# Editing a minibinder against a nicotinamidase-related amidase

The target was a gammaproteobacterial protein from the amidases related to nicotinamidase, possibly a single domain of it.

Target sequence: MEPLATNAALVIVGVITNNSVEATVRSGGNLGLDVIVAADACFTFDQADLSGRLWPAEDVHALSLSNLAMDYARVFQTSEILASH

Starting minibinder, 94 residues: LRSLRIVEEGDVTFAEVEVDDGDDRLTRRAGVRDNRLVVEAEYTGPSPRPLTNPFNVVVIIAFTDERLVLTVTVQTPDGFIAQAQRVRPIDRDQ

Computed backbone of the complex, before any changes:
Amino acid sequence: MEPLATNAALVIVGVITNNSVEATVRSGGNLGLDVIVAADACFTFDQADLSGRLWPAEDVHALSLSNLAMDYARVFQTSEILASH
Amino acid sequence: LRSLRIVEEGDVTFAEVEVDDGDDRLTRRAGVRDNRLVVEAEYTGPSPRPLTNPFNVVVIIAFTDERLVLTVTVQTPDGFIAQAQRVRPIDRDQ
Repeated sequence: MEPLATNAALVIVGVITNNSVEATVRSGGNLGLDVIVAADACFTFDQADLSGRLWPAEDVHALSLSNLAMDYARVFQTSEILASH
Repeated sequence: LRSLRIVEEGDVTFAEVEVDDGDDRLTRRAGVRDNRLVVEAEYTGPSPRPLTNPFNVVVIIAFTDERLVLTVTVQTPDGFIAQAQRVRPIDRDQ
């Protein structure tokens, strides 16, 4: 019959927020899965752009998650995920 | 990459990834402890310093009414990829 994956919510955490986390979330969203990112459980680093300007990790993280929230995933704190199931 | 495994100790289930970074050791753990999501990182080495080789560690936690599927993927800066997965019934042993 149908696989249980159609009932599943995916919670994605890890490092690096703007790298593999973002790639995984976008893949899940493109497959139509219910993707949730735990914002307080993802981490990144200070990152230089191509011009050499250094962007603080907090800005890199926030922008990456904001981009994902546009159309790929819901972004919550861990406590919010546990409260809502 | 030194080790990649999924560990259960009591009511804690987590993925443990350990890598060498020169003379240093980096351990990352992600999973579920007491029905709470946890992500921890530990740096152990001769002196504290920022990571020199950014590793990607992604944990996917899939919840259904009956089970939890934990998938951990590690990608090293040189492109090596390793993966481990565990399926665990939820609300069984807590």

All structures and outcomes here came from computation, not from laboratory measurement.

## The binder's fifth strand and its neighbours

The first mutant carried Arg67Glu, on the binder's sixth strand, where the arginine had no lasting contact with the target. Predicted affinity stayed about the same, and the starting design remained the current lead. The mutant could not be placed reliably on the target, but a charge reversal away from the interface plausibly had little to disturb.

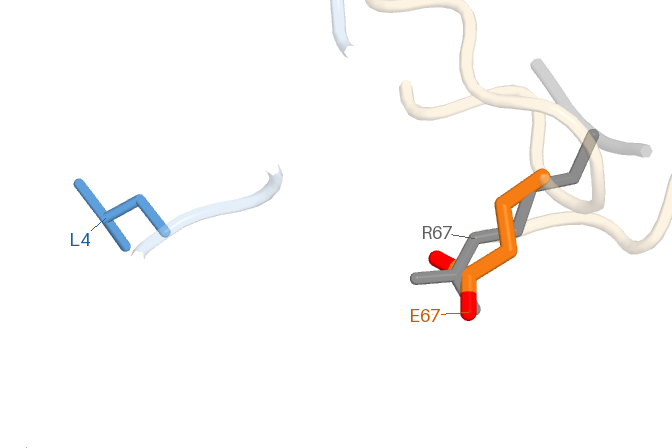
The binder's Arg67Glu edit with target Leu4, showing the old side chain in gray, the new one in orange and the target in blue. These views use one predicted model apiece and draw its polar contacts as dashes; the text counts only contacts that most of the models share.

The next mutant combined Arg36Gln, Ile60Asp and Arg67His. Binder Arg36, on the fourth strand, had rested against target Leu82, while Ile60, on the fifth, had packed against target Leu10 and Thr24. Arg67 had no partner. The modelled interface deteriorated. The new pose was uncertain and no edit was isolated, but Ile60Asp was a reasonable suspect, because burying a carboxylate against a leucine costs it the water it favors.

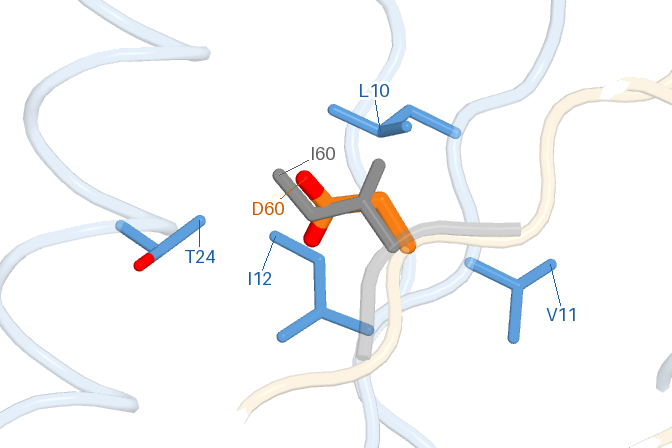
Binder Ile60Asp with target Leu10, Val11, Ile12 and Thr24.

Leu37Glu, Leu51Gln and Phe63Leu came together. Binder Leu37, on the fourth strand, had touched target Thr78 and Ile81, and the loop residue Leu51 had touched target Phe45. Binder Phe63, on the fifth strand, had made a backbone hydrogen bond with target Ala9 and leaned on target Val11. Predicted binding hardly changed, and the edits were not kept.

Binder Glu37 now met target Leu82, Gln51 had no regular partner, and Leu63 kept only the backbone bond. Elsewhere, binder Tyr43 gained contact with target Val15 and binder Val39 lost target Ala41. The original packing at these sites seemed dispensable, or at least replaceable.

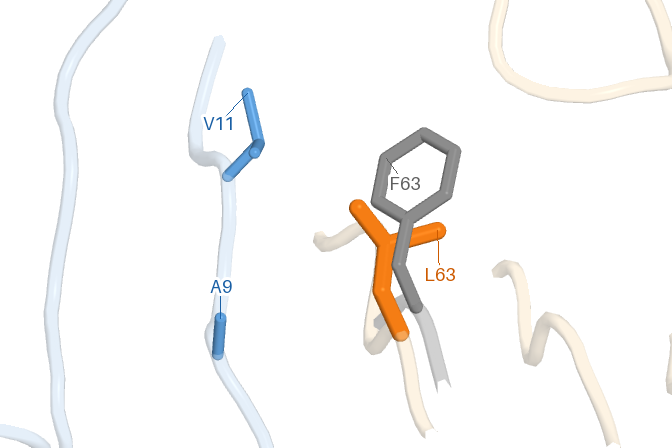
Binder Phe63Leu with target Ala9 and Val11.

Another mutant joined Arg36Ser and Val39Met with Phe63Val. Binder Val39, on the fourth strand, had sat against target Val13, Ala41 and Phe43, with Arg36 on target Leu82 and Phe63 at target Ala9 and Val11. The modelled interface held level with the current lead. Ser36 made no consistent contact, Met39 only grazed target Val13 and Ala41, and Val63 preserved the bond to target Ala9. A backbone hydrogen bond needs no aromatic ring, which may explain the tolerance at position 63.

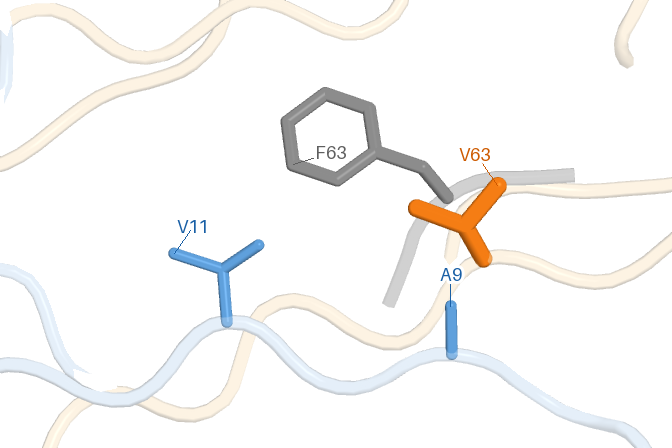
Binder Phe63Val beside target Ala9 and Val11.

Val57Tyr, Ile61Asn and Ala62Ile all fell on the binder's fifth strand. Val57 had paired its backbone with target Val15 and packed against it, Ile61 had paired with target Val11, and Ala62 had brushed target Ala9 and Leu10. The combination was predicted to weaken binding. No dependable pose emerged, so the cause could only be inferred. Larger side chains may have crowded the paired strands, or asparagine, a poorer strand former than isoleucine, may have loosened them.

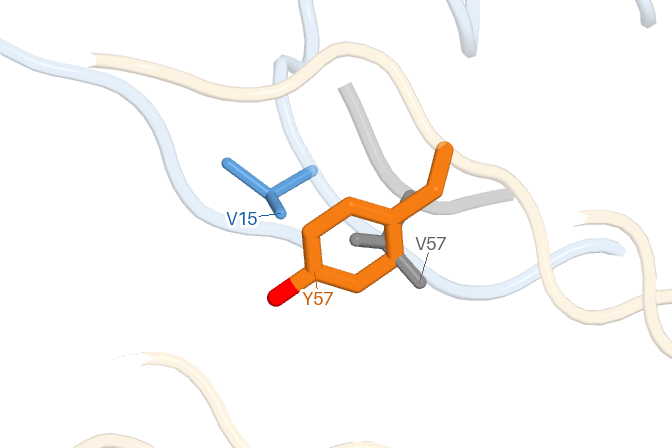
Binder Val57Tyr with target Val15.

Asn56Phe changed a single residue at the start of the same strand. The asparagine had hydrogen-bonded to the backbone of target Ile16 and Ser20, made a further hydrogen bond to Ser20, and packed against both residues and target Asn19. Predicted affinity decreased. The mutant's position was unresolved, but a phenyl ring cannot replace the hydrogen bonds of an amide, and it was probably too bulky for this polar spot.

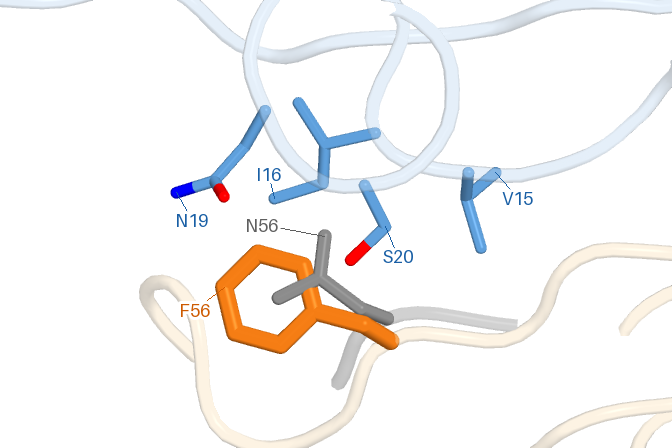
Binder Asn56Phe with target Val15, Ile16, Asn19 and Ser20.

Ala41Phe enlarged a residue on the binder's fourth strand that had made no sustained contact with the target. The edit left predicted binding essentially unchanged and was not kept. Without a trustworthy pose, there was no telling whether the ring had reached anything.

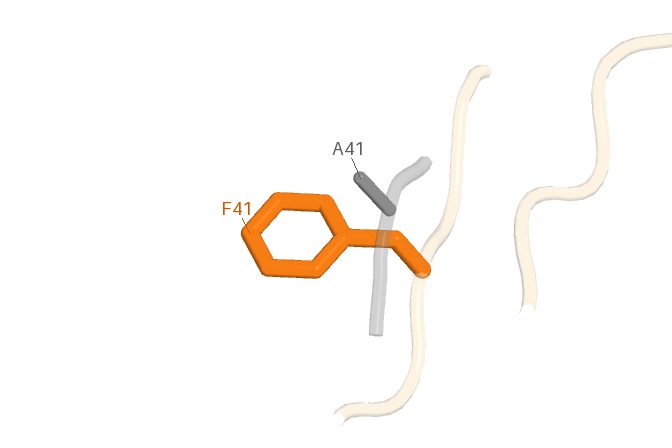
The Ala41Phe edit on the binder.

Phe63Ser exchanged the ring that had lain on target Val11 for a small polar group, at the position whose backbone bonded to target Ala9. The modelled interface neither improved nor deteriorated appreciably. The serine's contacts were uncertain, but the result agreed with the leucine and valine mutants in suggesting that this side chain contributed little.

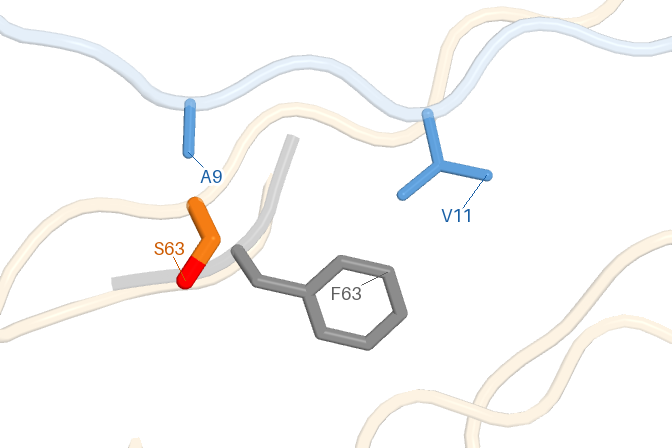
Binder Phe63Ser with target Ala9 and Val11.

## The surface around target Val15, Phe43 and Asp46

Still working from the starting design, the next mutant combined Ala41Phe with Pro48Gln, in the loop before the binder's fifth strand, and Phe80Glu, on its seventh strand. None of the three old residues had held a stable contact with the target. Predicted affinity increased, and this mutant became the current lead, carrying all three edits forward.

Binder Phe41 now packed against target Phe43, Gln48 lay against target Asp46 and Leu54, and Glu80 had no regular partner. Unedited binder residues shifted too: Ser47 formed a backbone hydrogen bond with target Asp46, Tyr43 reached target Phe45, and Arg28 met target Gly14, while Asn56 lost its packing on target Ile16. Removing the proline may have freed the loop to pair with the target as the new ring added aromatic packing. No edit could take sole credit, and since Ala41Phe alone had made no difference, at least one of its companions seemed necessary.

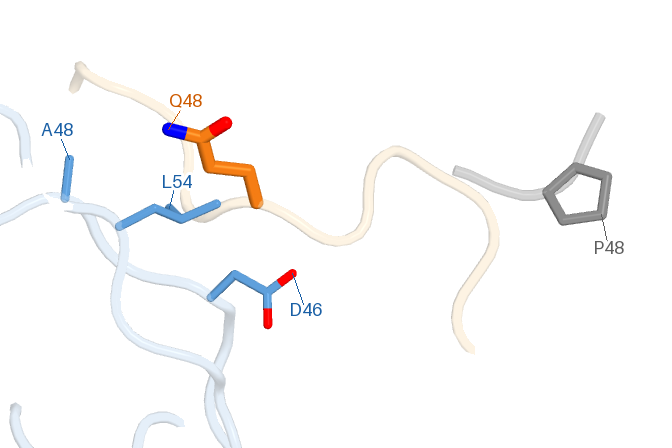
Binder Pro48Gln with target Asp46, Ala48 and Leu54, the old binder being laid onto the new pose.

Phe55Gln altered the end of that loop, where the binder's phenylalanine had only skimmed target Val15 and Ile16. Against the current lead, the modelled interface deteriorated. Such light contacts did not explain the loss, and the mutant had no reliable pose. Perhaps the ring had helped shape the binder where the loop entered the fifth strand.

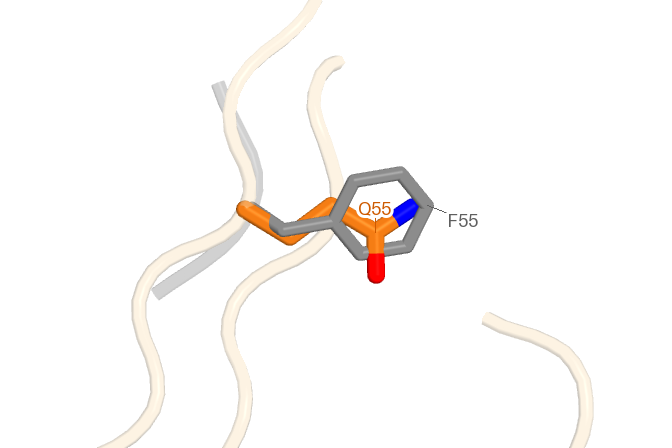
The Phe55Gln edit on the binder.

Arg28Phe lay on the binder's third strand. In the current lead, the arginine had packed against target Gly14 and Phe43 and hydrogen-bonded to the backbone of target Ala41. The edit was predicted to strengthen binding greatly, and the mutant took over as the current lead.

Phe28 kept the contacts with target Gly14 and Phe43 and added target Val13. The hydrogen bond disappeared, as did the contact between binder Arg36 and target Leu82. This part of the target was largely nonpolar, so a flat hydrophobic ring probably covered it at less cost than a flexible, charged side chain. Because the edit came alone, the gain could be assigned to it.

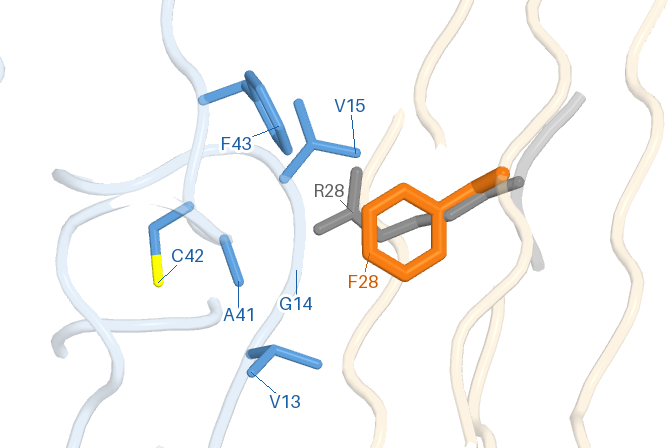
Binder Arg28Phe with target Val13, Gly14, Val15, Ala41, Cys42 and Phe43.

Tyr43Arg, Val57Phe and Val59Pro were then made together. Binder Tyr43 had rested on target Phe45, Val57 had paired with the backbone of target Val15, and Val59 had both paired with and packed against target Val13. Predicted affinity decreased sharply.

The complex could not be modelled with confidence. Proline lacks a backbone amide hydrogen and fits poorly within a strand, so Val59Pro plausibly broke the pairing. Extra bulk at position 57 and a charge next to target Phe45 could also have contributed.

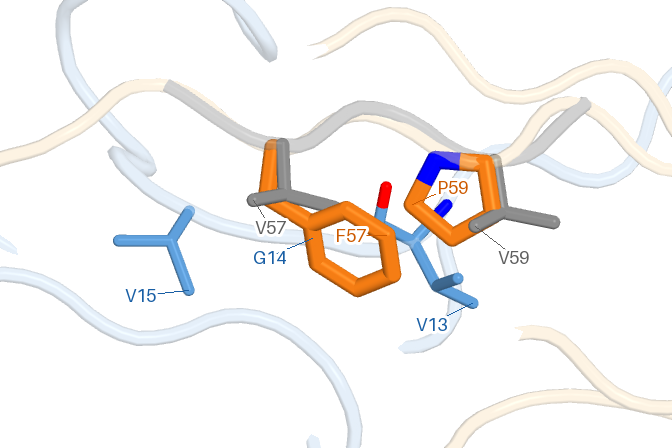
Binder Val59Pro and Val57Phe with target Val13, Gly14 and Val15.

## The binder loop facing target Asp46

Pro50Arg replaced a binder loop residue that had no persistent target contact. Predicted binding was much the same, so the current lead stayed. Arg50 found no steady partner either, but its neighbours rearranged. Binder Arg49 formed a salt bridge with target Asp46, while Ser47 lost its hydrogen bonds to that aspartate and Gln48 stopped packing against it. The loop seemed able to adopt different arrangements of similar worth.

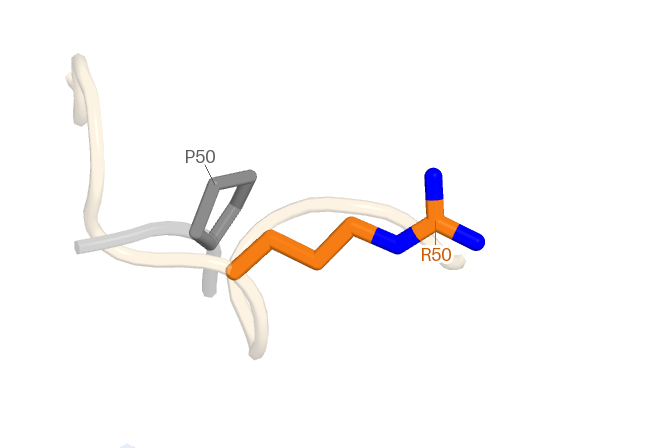
The Pro50Arg edit on the binder.

Thr52Pro put a proline into the same loop, where the threonine had not consistently touched the target. There was no appreciable change in the modelled interface, and the edit was dropped. Pro52 likewise stayed out of regular contact. Unlike position 59, this site had no backbone pairing with the target, which probably made proline easier to accommodate.

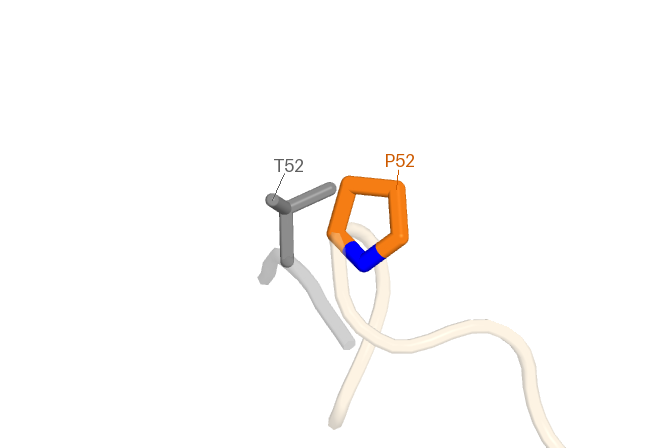
The Thr52Pro edit on the binder.

Pro50Arg appeared again alongside Glu8Asp, on the binder's first strand, and Ile90Leu, in a loop near its C-terminus. None of the old residues had a settled target contact. Predicted affinity remained close to that of the current lead. Asp8 and Leu90 stayed off the interface, and Arg50 just brushed target Gln47. Binder Ser47 and Gln48 again lost their contacts with target Asp46, this time with no new salt bridge, suggesting that those contacts were not essential.

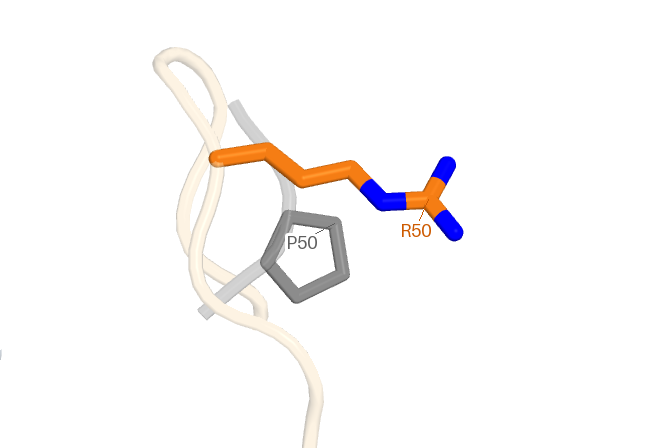
The binder's Pro50Arg edit in the combined mutant.

Gln48Glu placed a negative charge on the binder residue that had packed against target Asp46 and Leu54. It was predicted to leave binding about where it was, and it was not carried forward. Glu48 kept both contacts. Repulsion from the aspartate might have been expected, and the contacts did not explain its apparent absence, though exposure to water could have softened it.

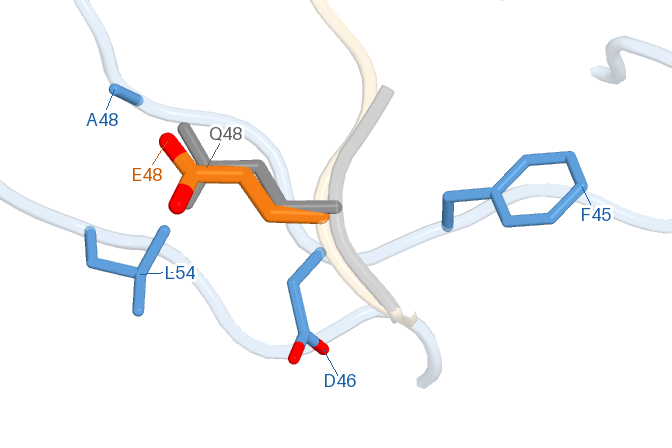
Binder Gln48Glu with target Phe45, Asp46, Ala48 and Leu54.

## The interface as a whole

The best design carried Arg28Phe, Ala41Phe, Pro48Gln and Phe80Glu. Its interface was modelled with confidence, and its predicted binding was far stronger than that of the starting design.

Final sequence: LRSLRIVEEGDVTFAEVEVDDGDDRLTFRAGVRDNRLVVEFEYTGPSQRPLTNPFNVVVIIAFTDERLVLTVTVQTPDGEIAQAQRVRPIDRDQ

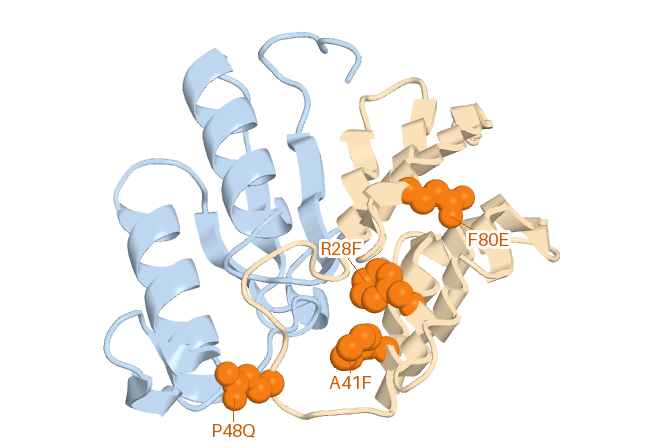
The final complex, with the target in pale blue, the binder in pale orange and the side chains that differ from the start as orange spheres.

The predictions favored a binder that laid a strand alongside the target's own, with binder Val57, Val59, Ile61 and Phe63 pairing through their backbones with target Val15, Val13, Val11 and Ala9, respectively. Branched hydrophobic side chains suited this strand, with binder Val58 against target Ser20, Val21 and Thr24, and binder Ile60 against target Leu10 and Thr24. At the strand's entrance, they preferred a small hydrogen-bonding amide to a ring at binder position 56, and phenylalanine to glutamine at 55.

They also favored aromatic cover for target Val13, Gly14 and Phe43, most clearly from binder Phe28. Binder Phe41 joined that cluster, though its edit helped only as part of a set with Pro48Gln and Phe80Glu. Binder positions 50, 52 and 63 tolerated the substitutions tried, and 48 accepted glutamate in place of glutamine. The changes to avoid, judging from mutants with several edits each, were proline, charge, polar replacements or extra bulk within binder residues 57 to 62.